User: The target is the molybdopterin synthase sulfur carrier subunit from Gordonia.

Target sequence: MAERTVTVTYFAALADRTGCRREELAVADLTVGGLRAAVLERHGRDVGELARLSLVLTGDDLVNDDAASIDSIVDLLPPFAGG

Starting nanobody, numbered sequentially: QVQLQESGGGLVQAGGSLRLSCAASGNKLSRFSVGWYRQAPGKERELVASINPFGDTNYADSVKGRFTISRDNAKNTVYLQMNSLKPEDTAVYYCAAVDVLKIYRGGGSLGHYDYWGQGTQVTVSS

In silico complex, binder last:
Amino acid sequence: MAERTVTVTYFAALADRTGCRREELAVADLTVGGLRAAVLERHGRDVGELARLSLVLTGDDLVNDDAASIDSIVDLLPPFAGG
Amino acid sequence: QVQLQESGGGLVQAGGSLRLSCAASGNKLSRFSVGWYRQAPGKERELVASINPFGDTNYADSVKGRFTISRDNAKNTVYLQMNSLKPEDTAVYYCAAVDVLKIYRGGGSLGHYDYWGQGTQVTVSS
């Protein structure tokens, strides 16, 4: 079976709190929920909670539902202060 | 990369309602922060309402409680519901958008919009 890995790029507060711009994560499922679980496991509760508030960019789509499918390369976009 | 078309403007009596539409083509509006601006004759253009991809909204004090911005991603359209209209609301209303990724990648900021529609006239008679 092919290994399930996702290359994730962190932005804004996620990049700051993880100390990481980009990394590969092993995921149980190629879904938003699987990605969020992997982020929580790797980086702990504070980062994991921010990741749950974050939108996932997969291809041209911004998705938020834990059941939504993702590609092997994604961006995590946390909420930002409004203008 | 995205084209914006406003519609729904017109003449309405004070106290009435209008719903403006901002339809987008060429890209999915769901990844954009979208603002409605207005400009009355002889005045500077002002932000009226905005919505970001997270669903957060902001309103000018002059329209709070009367105007509502919303998004329908299936129709690729952002709306401005305008209730309890006053003569002071008379203006050309513009839809504006910026790709949220540009903001995250350091090429832009909130409140600086790259794409603009041509505007729709709203006239509120007393």

Model: Every structure and binding change here comes from a computational model judging predicted interfaces, and none is measured.

User: Do S30Y in CDR1 and Y104H in CDR3 together raise, lower or preserve binding?

Model: They sharply lower predicted binding. In the starting design, S30 only grazes target L62, while Y104 lies against target F11, A12, L77, P78 and F80 and hydrogen-bonds to the P78 backbone. The variant has no reliable pose. A smaller, more polar histidine may suit that hydrophobic patch poorly, but either mutation could be responsible.

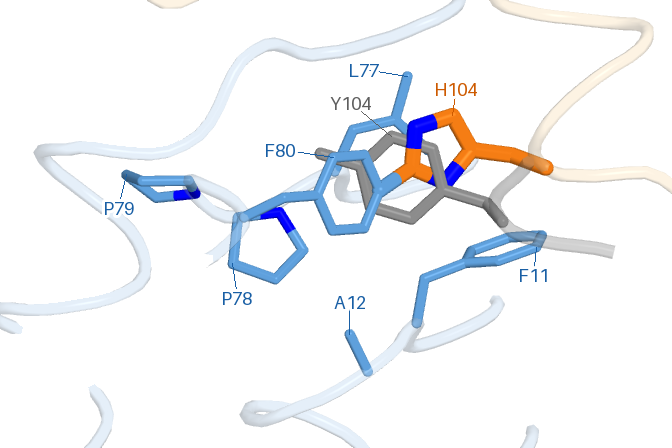
Y104H near target F11, A12, L77, P78 and F80, with the old side chain gray, the new one orange and target residues blue. Dashes in these pictures mark polar contacts in a single prediction; some don't hold up in repeat predictions, and the text doesn't count them.

User: Is there any binding benefit from N52R in CDR2?

Model: None, it is a predicted liability. N52 brushes target F80, and with arginine the model cannot place the binder confidently. A long, charged side chain may fit badly beside that ring.

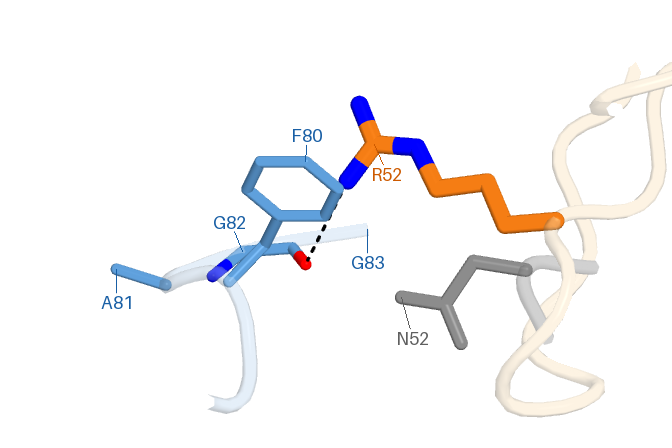
N52R beside target F80, A81, G82 and G83.

User: Is the K102S variant, changed in CDR3, a stronger binder than the starting design?

Model: Yes, it is predicted to be stronger and becomes the working design. Neither lysine nor serine touches the target steadily, so contacts do not explain the gain.

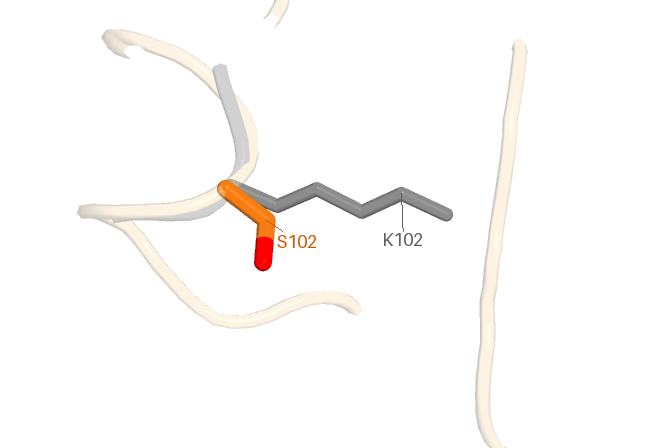
K102S, with no target residue close enough to draw.

User: How would binding shift with S30R in CDR1 and G106Y in CDR3?

Model: It would probably strengthen, and both mutations join the working design. R30 rests against target L62, which serine hardly reached, plausibly using the nonpolar stem of its side chain. Position 106 makes no steady contact before or after, and binder K28 loses some packing against target D61. The gain belongs to the pair.

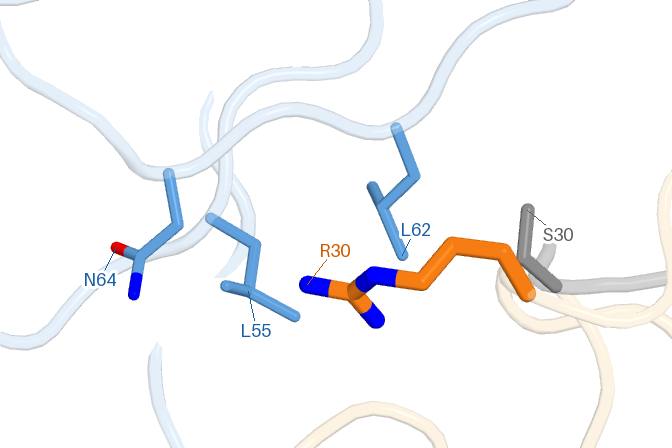
S30R near target L55, L62 and N64.

User: Do F54V in CDR2 and L101I in CDR3 raise, lower or preserve binding?

Model: They lower it greatly in the prediction. F54 covers target L55, P78, P79 and F80, and L101 meets target F11, L57 and L77. No dependable pose emerges for the variant. Both replacements stay hydrophobic but branch close to the backbone, and valine is much smaller than phenylalanine, so shape may matter at one or both sites.

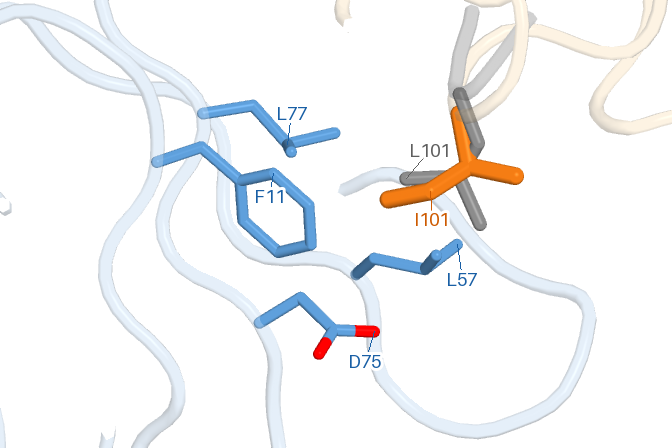
L101I among target F11, L57, D75 and L77.

User: Does R30K bring any binding benefit?

Model: No, it is expected to weaken binding. Lysine trades arginine's packing against target L62 for a hydrogen bond to that residue's backbone. Positive charge alone is apparently not enough here.

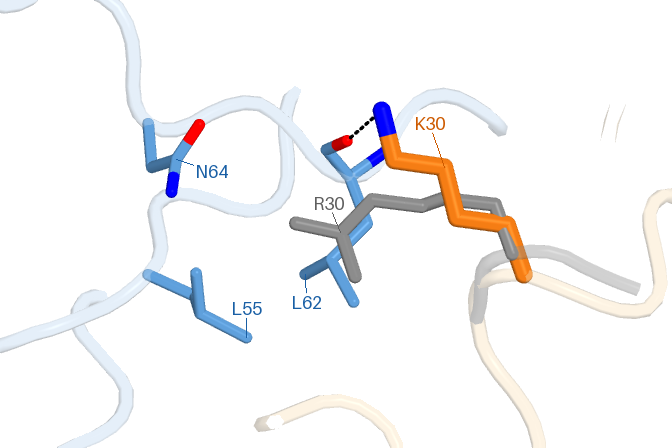
R30K near target L55, L62 and N64.

User: Is a variant with L29I and R30N, both in CDR1, stronger than the working design?

Model: No, it is predicted to be about equivalent, and neither mutation is kept. Position 29 has no steady contact either way. N30 gives up packing on target L62 for a backbone hydrogen bond, just as lysine does, so that exchange alone cannot explain the different outcomes.

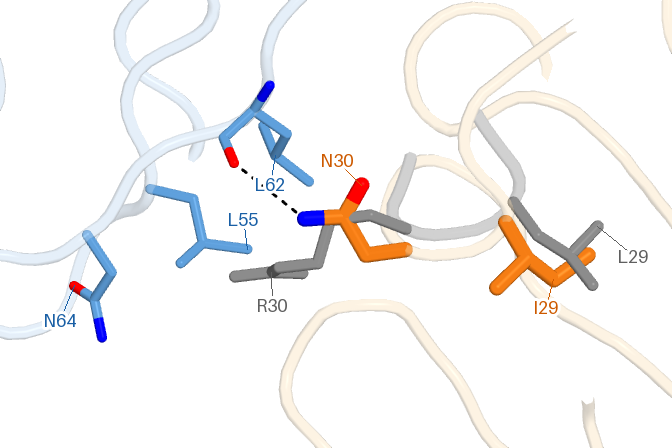
R30N and L29I, with target L55, L62 and N64.

User: How would binding shift if CDR3 took on G111S?

Model: It would probably not shift, so the working design stays as it is. Neither residue has a steady target contact. Binder N52 loses the packing it now has against target F80, at no evident cost.

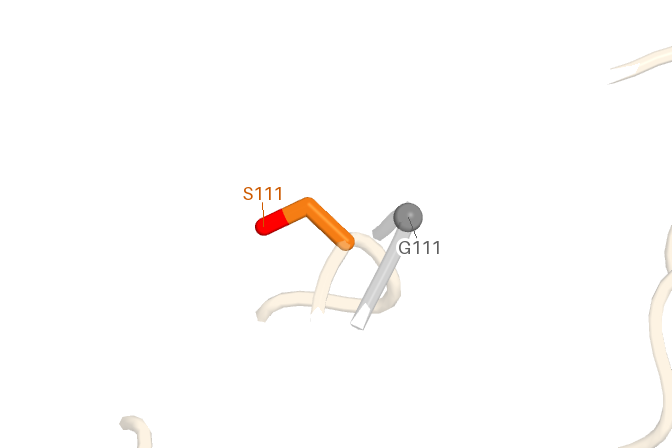
G111S, with no target residue within drawing range.

User: What do R30I and F54W do to binding?

Model: They lower predicted binding substantially. W54 keeps phenylalanine's partners and adds target L77, including a backbone hydrogen bond. However, I30 scarcely reaches target L62, binder R31 loses target L57, and binder N52 loses target F80. The larger ring may displace its neighbours, though its effect cannot be separated from that of R30I.

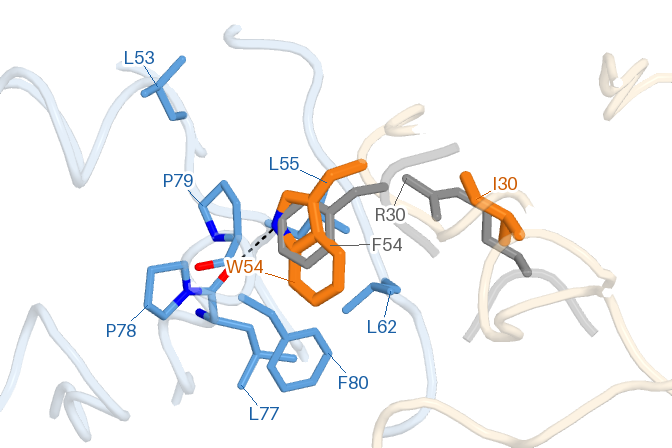
F54W and R30I, with target L55, L62, L77, P78, P79 and F80.

User: Any binding benefit from R30N with Y104F?

Model: None, the model finds the pair harmful. N30 again swaps packing on target L62 for a backbone hydrogen bond. F104 keeps tyrosine's hydrophobic partners but, lacking the hydroxyl, loses the bond to the target P78 backbone. Binder L101 also loses target L77, while binder K28 regains packing on target D61. Since R30N is tolerated alongside L29I, the missing hydroxyl is the likelier cause, though unproven.

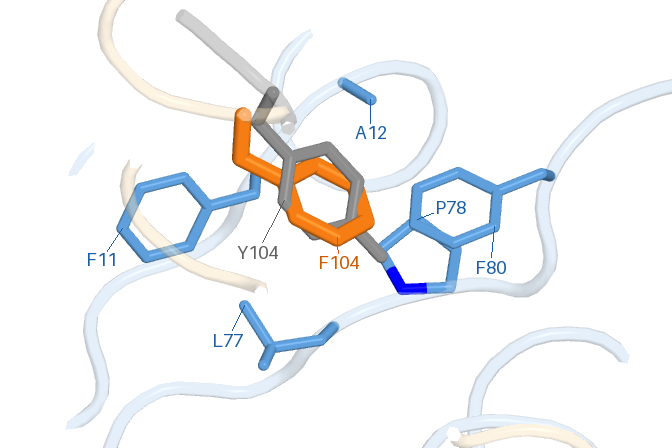
Y104F against target F11, A12, L77, P78 and F80.

User: Is a variant with N52W and, in CDR3, I103W a stronger binder?

Model: No, it is predicted to be much weaker. Both original residues pack against target F80. W103 still does, but W52 only skims it. Binder F54 loses F80 too, and binder R30 and R31 lose target L62, while binder L101 picks up target D75. Two bulky rings may overcrowd the space around F80.

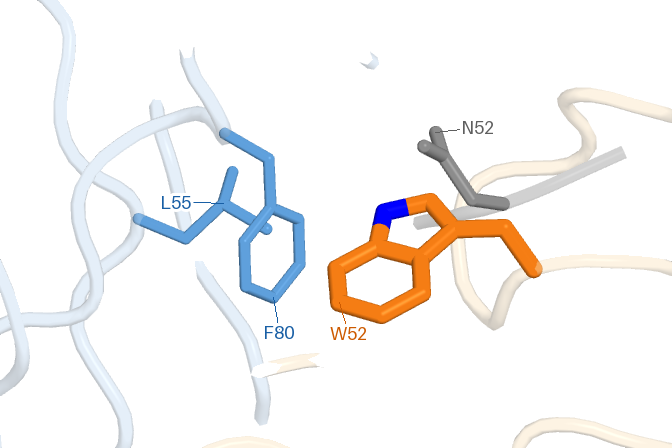
N52W near target L55 and F80.

User: How would binding shift with R31F in CDR1?

Model: It would likely weaken a great deal. R31 forms a salt bridge with target D60 and lies along target L57 and L62. With phenylalanine, the pose becomes uncertain. Arginine seems to suit this spot by offering a nonpolar stem to the leucines and a positive tip to the aspartate, a charge that phenylalanine lacks.

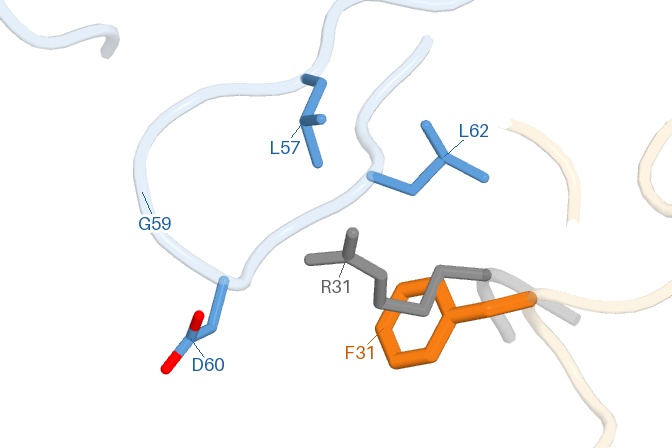
R31F near target L57, G59, D60 and L62.

User: Does N52I raise, lower or preserve binding?

Model: It markedly lowers computed binding. Isoleucine still packs against target F80, but binder F54 moves from target P78 and P79 toward target L62 and N64, and binder R30 loses L62. Together with the arginine and tryptophan variants, this suggests that CDR2 needs a small polar residue here to sit properly.

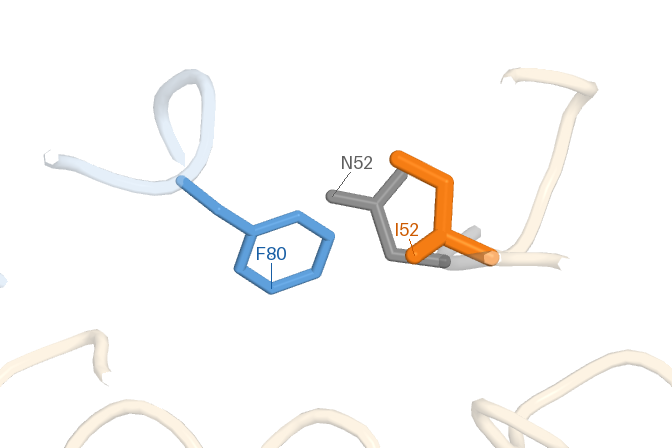
N52I beside target F80.

User: Is there any benefit from K28R in CDR1 with Y104R?

Model: None, they are a severe predicted liability. K28 makes a salt bridge with target D61, and Y104 fills the hydrophobic patch around target F11 and F80. The variant yields no trustworthy pose. Arginine could in principle keep the salt bridge, so a charge in that patch is the more plausible problem, although the mutations are not isolated.

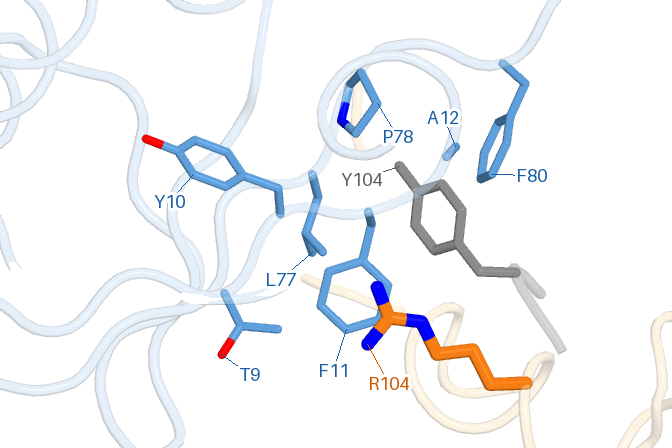
Y104R laid onto the earlier design's pose, near target F11, A12, L77, P78 and F80.

User: Do P53Y in CDR2 and Y104F make a stronger binder?

Model: No, a far weaker one by prediction. Y53 keeps proline's contact with target L62 and adds target L55 and a hydrogen bond to the target P78 backbone. F104 loses its own bond to P78 and exchanges target F80 for A81. Binder N52 and F54 also lose F80, and binder R31 loses L62, though binder K28 gains packing on target D61. The new contacts apparently cannot offset that disruption.

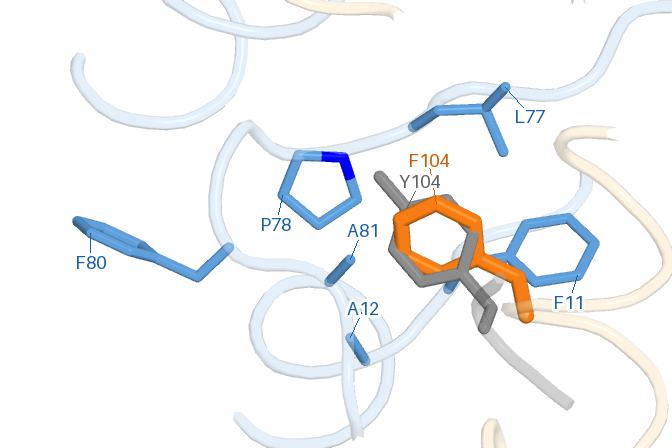
Y104F near target F11, A12, L77, P78, F80 and A81.

User: How would binding shift with P53S alone?

Model: It would likely weaken considerably. Proline packs against target L62, whereas serine makes only glancing contact with target L55 and L62. Both replacements tried here remove proline's rigid ring, which may hold CDR2 in shape.

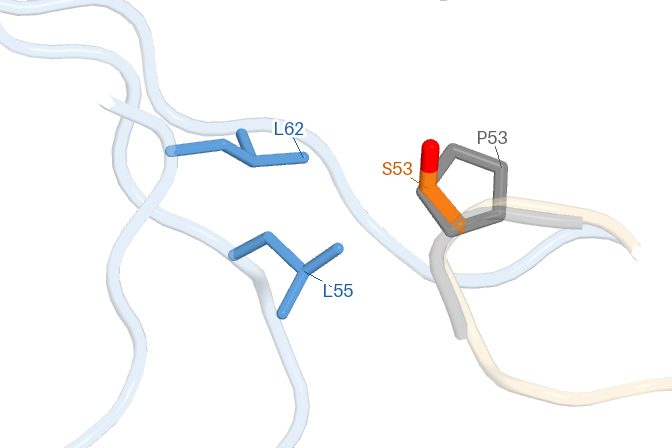
P53S near target L55 and L62.

User: Do S33A in CDR1 and G111S raise, lower or preserve binding?

Model: They raise predicted binding, and both are carried forward. Neither position contacts the target steadily, before or after. G111S alone is neutral, which points to S33A or the combination, but contacts offer no explanation.

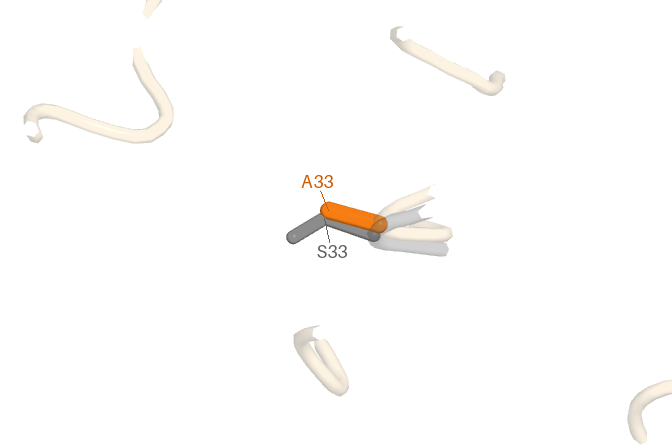
S33A, with no target residue near enough to show.

User: Which design is best overall, and what does this target want from a binder?

Model: The best carries S30R, S33A, K102S, G106Y and G111S. It is predicted to bind far better than the start, with a confidently modelled interface.

Its sequence: QVQLQESGGGLVQAGGSLRLSCAASGNKLRRFAVGWYRQAPGKERELVASINPFGDTNYADSVKGRFTISRDNAKNTVYLQMNSLKPEDTAVYYCAAVDVLSIYRYGGSLSHYDYWGQGTQVTVSS

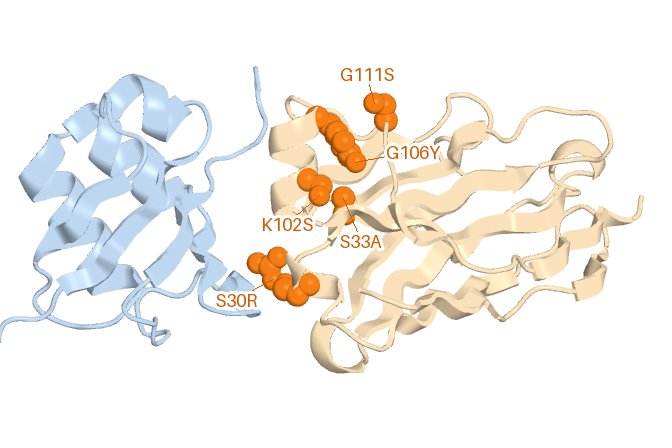
The whole final complex, with the target pale blue, the binder pale orange and side chains that differ from the start as orange spheres.

The predictions favor covering the target's hydrophobic strands and loops with closely fitting side chains. Binder Y104 offers a ring to target F11, A12, L77, P78 and F80, plus a hydrogen bond to the P78 backbone. Binder F54 covers target L55 and P78 through F80, while binder V100, L101 and I103 supply aliphatic packing on target L77, F11, L57 and F80. Positions 54, 101, 103 and 104 change only in paired mutations, so their individual preferences are inferred.

At the acidic edge, the predictions favor binder R31 against target D60, with binder K28 pairing with target D61. Arginine beats lysine at binder position 30, beside target L62, though asparagine is tolerated alongside L29I. In CDR2, they favor the small polar N52 and the rigid P53.

They disfavor replacing those two residues or R31, crowding target F80, and swapping out Y104. Extra contacts from larger rings come with losses elsewhere, while four of the five retained mutations lie at positions with no steady target contact.